Client: The target is a putative homing endonuclease from a viral metagenome, and the sequence may be one domain of it.
Target sequence: MEDNDFNSWLAGFWEGEGCISKRKNGTGYVVRISQSLCPGRNVEEMMKKIKNIFGGNITEMKYEKYKTSLLWSIGNRRDVLKFIDTIYLYCQFRNKQLAEALIHYKKYSKYNVYPKRKKEKKIICKDMSNVWEYIRQLIYA
The binder is a nanobody, numbered sequentially along its chain.
Starting binder sequence: QVQLVESGGALVQPGGSLRLSCAASGFIFSLYTMRWYRQAPGKEREWVAGMSGPFGRTSYEDSVKGRFTISRDDARNTVYLQMNSLKPEDTAVYYCNVYEEENYWGQGTQVTVSS

The predicted pose of the binder on its target:
């Protein structure tokens, strides 16, 4: 599968099966995808592929009366921004929810909160009109 | 209220160039993916190109790759389609599109490529 094909598929998959929500304490956003395990489907492989690309955690959801489901989630600023960057072009219906997260993280970029990774040197955004390019450089530099 | 107004359509010869514009209002332009579609007579509307607001990512339909370039000017709330090496099969009404809780379309601008 070509990278563009995968990203387009992932956007549709997330729009149908996923969510993005603001943390109750207001500090950021969490992206989730949930899928029931079904015989003959590669749900585990699919979730592992998503985790390998974007990080995060896969949690097994078991209930006495219900099928087992897998939940993939990310809540780290860098991981959430990378996910949004990957799917935003291809999303048809839920751009408003993604935009709310982007507005939140754009607001805080001028306070040096985004470059908090210990392995990276400080990255300074020199032009606030180009904050999106600054964030992209942070994610992929 | 969302409004999209296309302009720049014209009659051109094969191999020619043309730049389309779409002026947008009624939404926060810089946060939205803008798209161009086209519709030839008797055919379904087809996607041509798209450009995200955040991060500036672009994508193109295979038949226009290398010939068409989508760009945007967020200060002017305008998206552009630069069309080079035009062919008769590019003849269509070109539409600007945005999804803001629902799809919005402009009225279209006619591009005709003929010898």
């Amino acid at each position: 599968m070509e990278d563009n094909d995968f990203n387009s598929w992932l956007a549709g998959f997330w729009e149908g099966e996923g969510c993005i929500s603001k943390r109750k304490n207001g500090t950021g956003y969490v992206v989730r995808i949930s899928q029931s395990l079904c015989p003959g489907r590669n749900v585990e492989e699919m979730m592992k592929k998503i985790k390998n690309i974007f990080g995060g955690n896969i949690t097994e959801m078991k209930y006495e009366k219900y099928k087992t489901s897998l939940l993939w989630s990310i809540g780290n600023r860098r991981d959430v921004l990378k996910f949004i960057d990957t799917i935003y072009l291809y999303c048809q219906f839920r751009n408003k929810q993604l935009a709310e997260a982007l507005i939140h993280y754009k607001k805080y970029s001028k306070y040096n909160v985004y470059p908090k990774r210990k392995k990276e040197k400080k990255i300074i955004c020199k032009d606030m009109s180009n904050v999106w390019e600054y964030i992209r450089q942070l994610i992929y530099a | 209220q969302v409004q999209l107004v296309e302009s720049g359509g014209a009659l051109v010869q094969p191999g020619g160039s043309l730049r389309l514009s779409c002026a947008a209002s009624g939404f926060i332009f810089s946060l939205y993916t803008m798209r161009w579609y086209r519709q030839a007579p008797g055919k379904e509307r087809e996607w041509v190109a798209g450009m995200s607001g955040p991060f500036g990512r672009t994508s193109y339909e295979d038949s226009v790759k290398g010939r068409f370039t989508i760009s945007r000017d967020d200060a002017r709330n305008t998206v552009y389609l630069q069309m080079n090496s035009l062919k008769p099969e590019d003849t269509a009404v070109y539409y600007c599109n945005v999804y803001e809780e629902e799809n919005y379309w402009g009225q279209g601008t006619q591009v005709t490529v003929s010898s």
Every structure and binding effect we discuss is a computer prediction; none has been measured in a laboratory.

Client: Take L31V, in CDR1. Is it true that this mutation would leave binding to the target unaffected?

Consultant: The starting design has no reliable predicted placement on the target, so I can't assign any contacts to Leu31. As for the outcome: no, predicted binding rises, and by a large margin. Val31 sits against the target's Ala99, Leu102 and Ile103, and its backbone hydrogen-bonds to the target's Tyr88. A compact nonpolar side chain plausibly suits that nonpolar patch, though without a starting placement the comparison is limited. L31V becomes the working design.

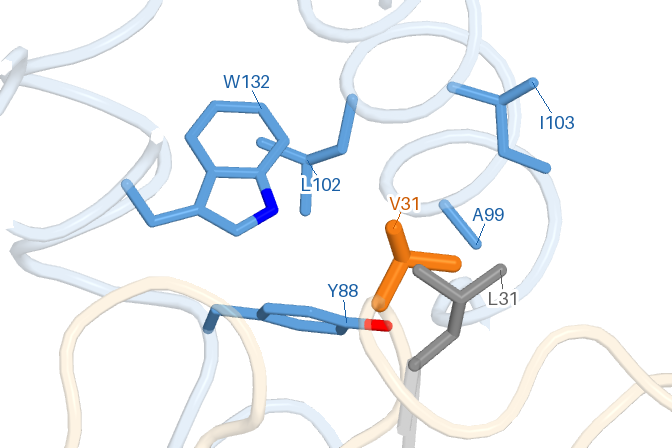
Close-up of L31V, with the old side chain in gray, the new one in orange and the target's Tyr88, Ala99, Leu102, Ile103 and Trp132 in blue. Here and below, any dashes link polar atoms that lie close in one sampled model; the description keeps to bonds found in a majority of the models.

Client: Next is R57N, in CDR2. Arg57 forms a salt bridge with the target's Asp85, hydrogen-bonds to that residue's backbone and to Tyr140, and lies near the target's Arg136. True or false: R57N would cost the binder some of its binding to the target?

Consultant: True, some binding is predicted to be lost. Asn57 still hydrogen-bonds to both the backbone and the side chain of Asp85, but the salt bridge and the Tyr140 bond are gone. The likely reason is that Asn is shorter and uncharged. The working design keeps Arg57.

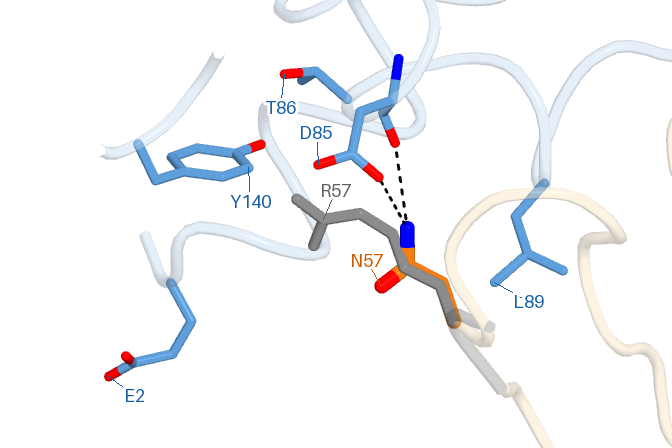
Close-up of R57N with the target's Glu2, Asp85, Thr86, Leu89 and Tyr140.

Client: In CDR1, the side chain of Arg35 hydrogen-bonds to the backbone of the target's Leu89 and Cys91. What's the effect of R35M on binding to the target?

Consultant: Negative, by prediction. Met35 makes only slight contact with Leu89. Its nonpolar side chain can't replace the hydrogen bonds Arg35 made, which probably explains the loss. Arg35 stays in the working design.

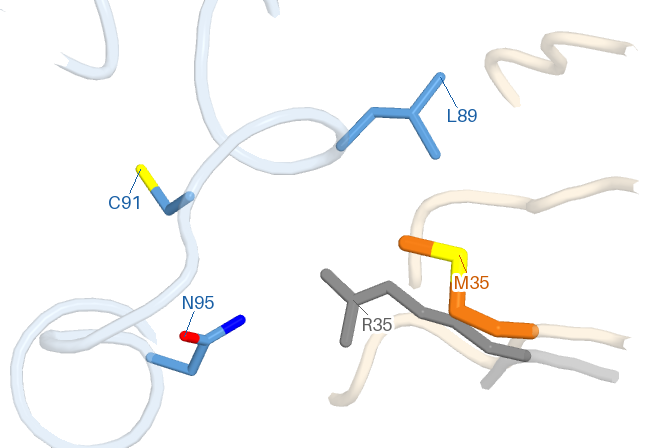
Close-up of R35M with the target's Leu89, Cys91 and Asn95.

Client: Tyr32, also in CDR1, rests against the target's Ala99. Assess whether the Y32E variant is likely to gain or lose affinity for the target.

Consultant: Likely to lose affinity, and the predicted loss is large. The variant has no reliable placement, so there are no new contacts to read. My inference is that the site misses the aromatic ring, which Glu replaces with a smaller, charged group. The working design is unchanged.

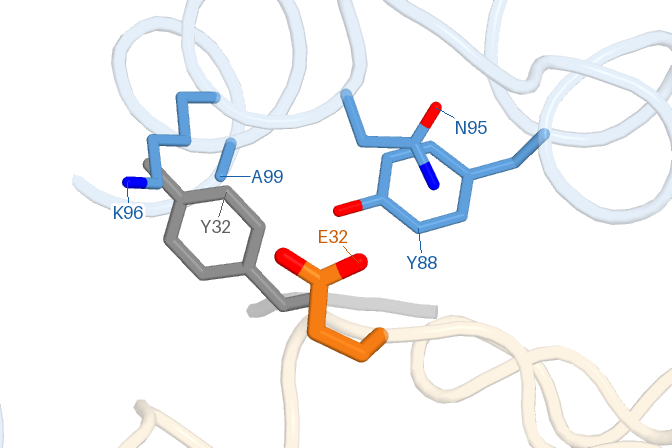
Close-up of Y32E with the target's Tyr88, Asn95, Lys96 and Ala99.

Client: Back to Arg57, with its salt bridge to Asp85 and its hydrogen bonds to the Asp85 backbone and Tyr140. Is R57M harmful or helpful?

Consultant: Harmful, apparently, with a large predicted drop. Again the variant has no dependable placement. Met has neither the charge nor the hydrogen-bonding groups of Arg, a likely handicap beside an acidic residue. Arg57 remains.

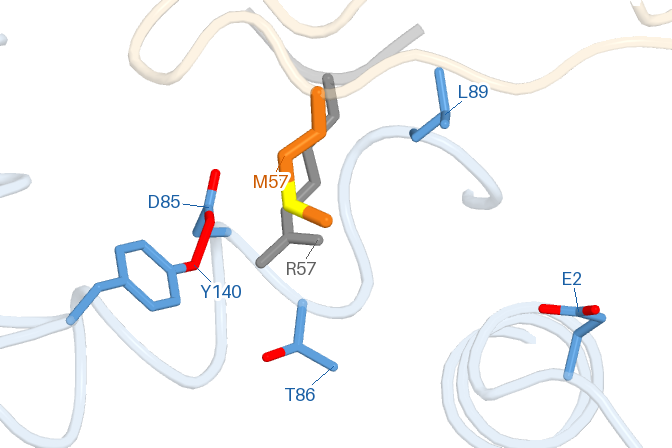
Close-up of R57M with the target's Glu2, Asp85, Thr86, Leu89 and Tyr140.

Client: Now CDR3, where Tyr99 lies against the target's Phe93 and Asn95. Explain how Y99F changes binding to the target.

Consultant: It leaves predicted binding about as it is. Phe99 touches the same two residues, so the hydroxyl, the only group removed, probably contributes little. The working design keeps Tyr99.

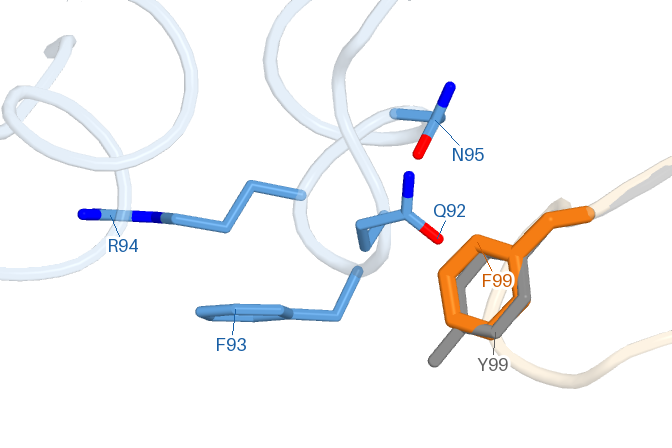
Close-up of Y99F with the target's Gln92, Phe93, Arg94 and Asn95.

Client: Consider two mutations together, I28T/E100R. In CDR1, Ile28 packs against the target's Ile103; in CDR3, Glu100 only grazes the target's Lys96. Is it true that the pair would leave binding to the target unaffected?

Consultant: No, predicted binding rises, plainly though not dramatically. Thr28 still packs against Ile103, while Arg100 puts a second positive charge near Lys96. Elsewhere, Arg35 loses its bond to the Leu89 backbone, and the binder's Glu101 loses its packing and salt bridge with Lys96. These contacts don't explain the gain, and nothing here shows which mutation deserves credit. Both enter the working design.

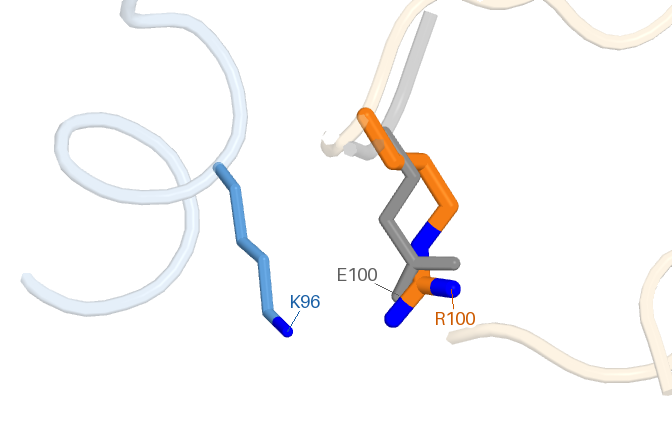
Close-up of the E100R mutation, made together with I28T, with the target's Lys96.

Client: In this new working design, Arg57 keeps its salt bridge to Asp85 and its bond to that residue's backbone, still near Arg136, but no longer bonds to Tyr140. True or false: R57N would cost the binder some of its binding to the target?

Consultant: True, and the predicted loss is large. Asn57 again hydrogen-bonds to the Asp85 backbone and side chain, and Arg35 regains its bond to the Leu89 backbone. That doesn't make up the difference, which suggests the charge of Arg57 matters beyond hydrogen bonding alone. Arg57 stays.

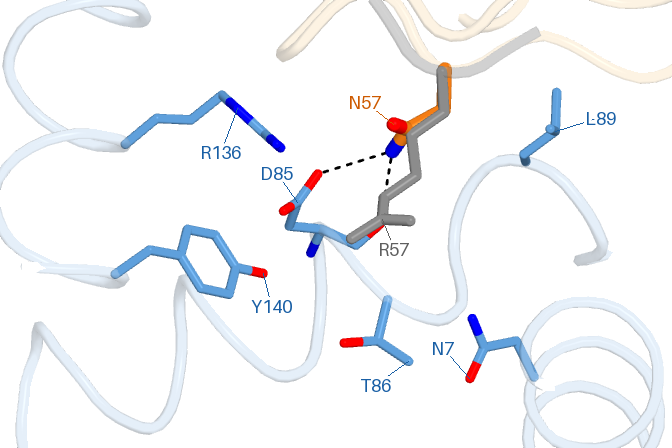
Close-up of R57N in the newer working design, with the target's Asn7, Asp85, Thr86, Leu89, Arg136 and Tyr140.

Client: Pro54, in CDR2, packs against the target's Tyr88, Leu102 and Trp132. What's the effect of P54K on binding to the target?

Consultant: Negative, and strongly so by prediction. No reliable placement emerges for the variant. A long, charged side chain is probably a poor replacement for a compact nonpolar one among these largely nonpolar neighbors. Pro54 is kept.

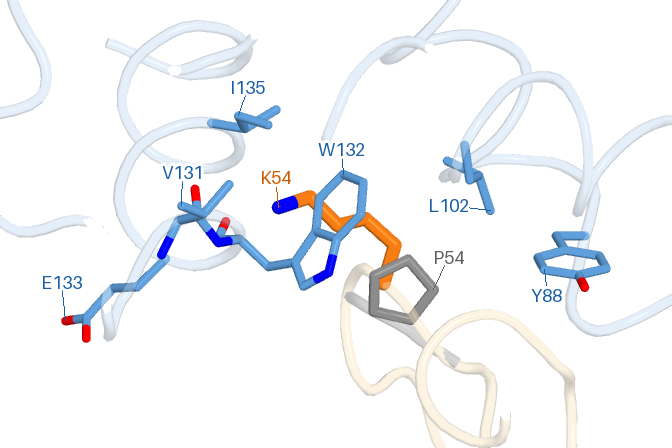
Close-up of P54K, laid onto the earlier design's pose, with the target's Tyr88, Leu102, Val131, Trp132, Glu133 and Ile135.

Client: At Arg35, whose side chain now hydrogen-bonds to the Cys91 backbone, assess whether the R35K variant is likely to gain or lose affinity for the target.

Consultant: Likely neither; predicted affinity roughly holds. Lys35 makes only light contact with Leu89, Cys91 and Gln92, with no hydrogen bond seen. Keeping a positive charge may be enough here, which would fit the poorer result for Met. With no gain, Arg35 stays.

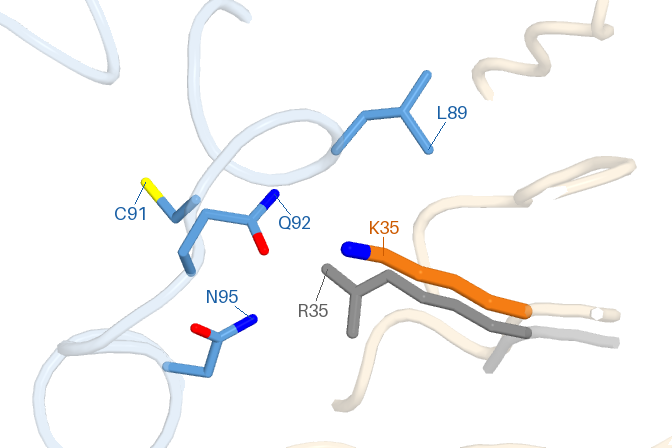
Close-up of R35K with the target's Leu89, Cys91, Gln92 and Asn95.

Client: Tyr99 now touches the target's Gln92 as well as Phe93 and Asn95. Is Y99F harmful or helpful in this setting?

Consultant: Neither, apparently; predicted binding is about the same. Phe99 keeps all three contacts, so the hydroxyl again looks dispensable. The working design still carries Tyr99.

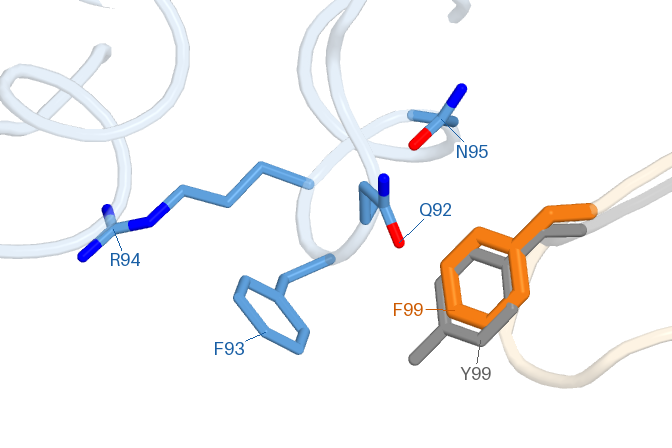
Close-up of Y99F in the newer working design, with the target's Gln92, Phe93, Arg94 and Asn95.

Client: Tyr32 now rests against the target's Lys96 and Ala99. Explain how Y32I changes binding to the target.

Consultant: It erodes predicted binding severely. The variant has no trustworthy placement. Ile is nonpolar but has no ring, so greasiness alone doesn't seem to satisfy this position. Tyr32 stays.

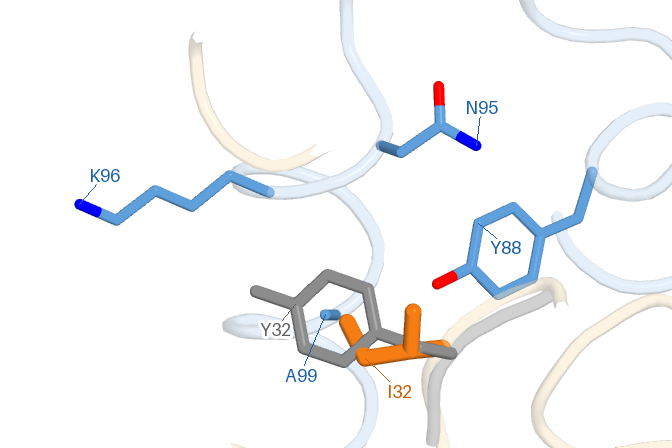
Close-up of Y32I, laid onto the earlier design's pose, with the target's Tyr88, Asn95, Lys96 and Ala99.

Client: Tyr99 packs against the target's Gln92, Phe93 and Asn95. Is it true that Y99S would leave binding to the target unaffected?

Consultant: No, predicted binding rises, by a plain margin. Ser99 gives up that packing, but its backbone hydrogen-bonds to Asn95, and Arg35 regains its bond to the Leu89 backbone. Perhaps the smaller side chain lets the loop settle better against the target. Y99S joins the working design.

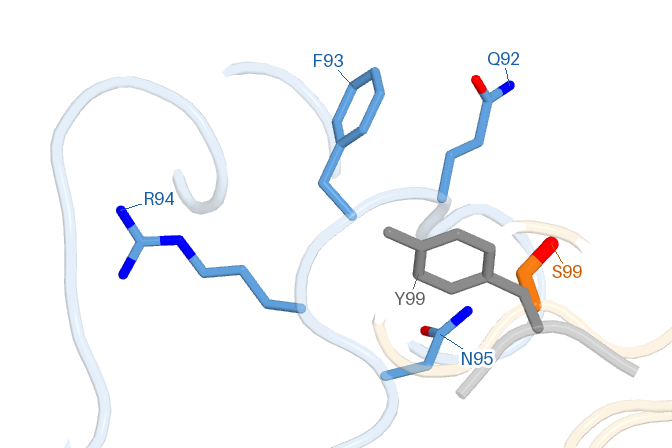
Close-up of Y99S with the target's Gln92, Phe93, Arg94 and Asn95.

Client: In this version, Tyr32 touches the target's Asn95, Lys96 and Ala99. True or false: Y32H would cost the binder some of its binding to the target?

Consultant: False; predicted binding is retained, with no real gain. His32 touches only Ala99, while the binder's Phe55 adds contact with the target's Ile135 and Arg100 now packs along Lys96. His is smaller than Tyr but still aromatic, which may be why it is tolerated. Tyr32 remains.

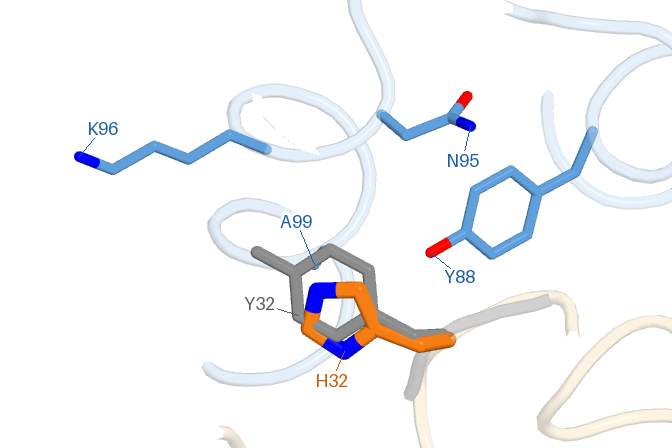
Close-up of Y32H with the target's Tyr88, Asn95, Lys96 and Ala99.

Client: Arg100 has its positive charge close to that of the target's Lys96. What's the effect of R100Q on binding to the target?

Consultant: Neutral, by prediction. Gln100 lightly touches Phe93, Asn95 and Lys96, and Phe55 gains contact with Leu102. Removing the like charge brings no clear benefit, so that proximity probably costs little. Arg100 is kept.

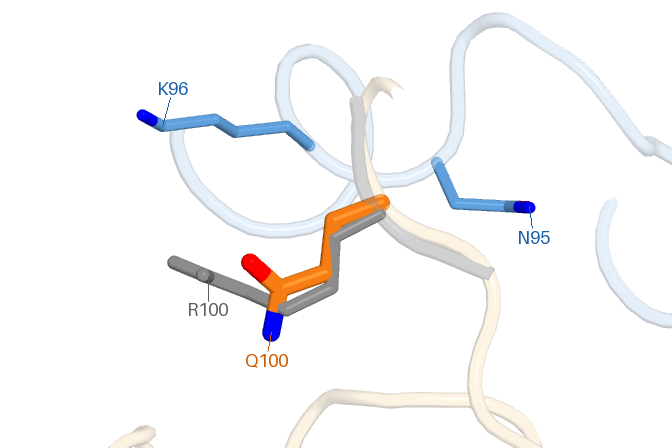
Close-up of R100Q with the target's Asn95 and Lys96.

Client: With Tyr32 against Asn95, Lys96 and Ala99, assess whether the Y32E variant is likely to gain or lose affinity for the target in the current working design.

Consultant: Likely to lose affinity, with a large predicted drop. This time new contacts are visible: Glu32 hydrogen-bonds to Tyr88, the binder's Ser30 to the target's Lys106, and Phe55 reaches Ile135. But Ser99 loses its backbone bond to Asn95, and Arg100 is no longer near Lys96. The added hydrogen bonds evidently don't compensate, probably because the aromatic ring is gone. Tyr32 stays.

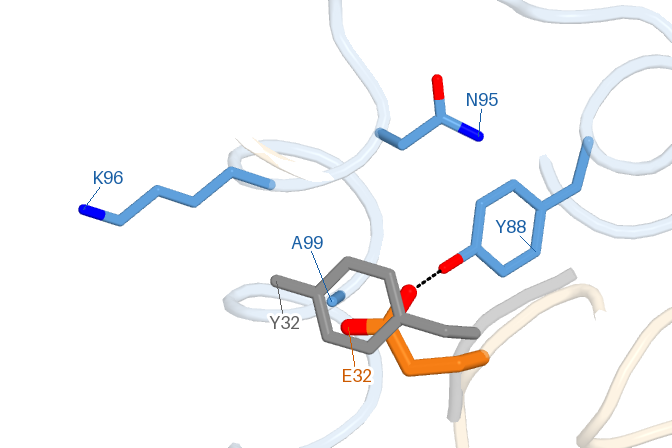
Close-up of Y32E in the newer working design, with the target's Tyr88, Asn95, Lys96 and Ala99.

Client: Ser59, in CDR2, packs against the target's Leu89. Is S59P harmful or helpful?

Consultant: Neither, apparently; predicted binding is about the same. Pro59 keeps the Leu89 contact. Phe55 gains Ile84 and Leu102 but loses Arg136, and Ser99 now touches Gln92. Both side chains are small, which may be why the swap matters little. The working design keeps Ser59.

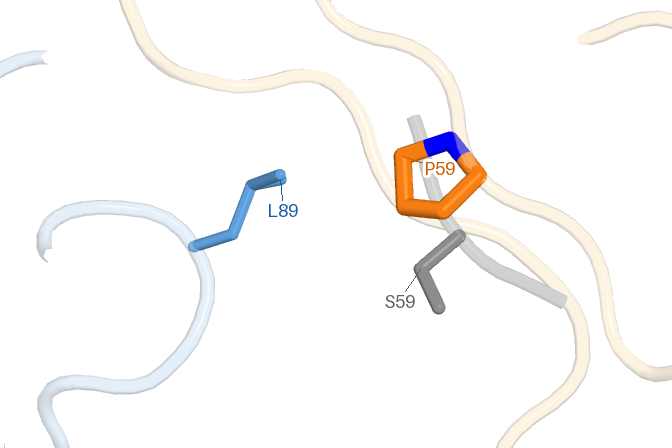
Close-up of S59P with the target's Leu89.

Client: Which design is the overall best, then?

Consultant: The one carrying L31V, I28T/E100R and Y99S, predicted to bind far better than the starting design.
Best binder sequence: QVQLVESGGALVQPGGSLRLSCAASGFTFSVYTMRWYRQAPGKEREWVAGMSGPFGRTSYEDSVKGRFTISRDDARNTVYLQMNSLKPEDTAVYYCNVSREENYWGQGTQVTVSS

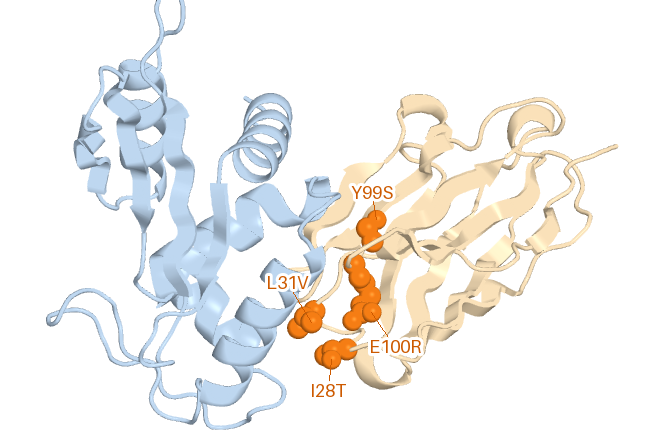
The whole final complex, with the target in pale blue, the binder in pale orange and the side chains that differ from the start as orange spheres.

Client: What does this target want from a binder?

Consultant: The predictions favor a positive charge at position 57, facing Asp85. Arg is the best residue tried there; Asn loses binding even while keeping hydrogen bonds, and Met does badly. Position 32 calls for an aromatic side chain beside Ala99: Tyr and His hold up, while Glu and Ile fail. Position 54 favors compact, nonpolar Pro near Leu102 and Trp132, and Lys there is best avoided.

At position 31, Val is strongly preferred to Leu, the only alternative tried. Position 35 seems to want a positive charge near the Leu89 and Cys91 backbone: Arg and Lys perform alike, and Met is worse. At position 99, Ser is favored over Tyr, with Phe no better than Tyr, so a large ring isn't needed there.

Other positions are more forgiving or less certain. Ser and Pro are interchangeable at 59, as are Arg and Gln at 100. The gain from I28T/E100R belongs to the pair, since neither mutation was tried alone. Phe55 touches Asp85, Trp132, Arg136 and Ile139 in the best design, but its own importance is untested.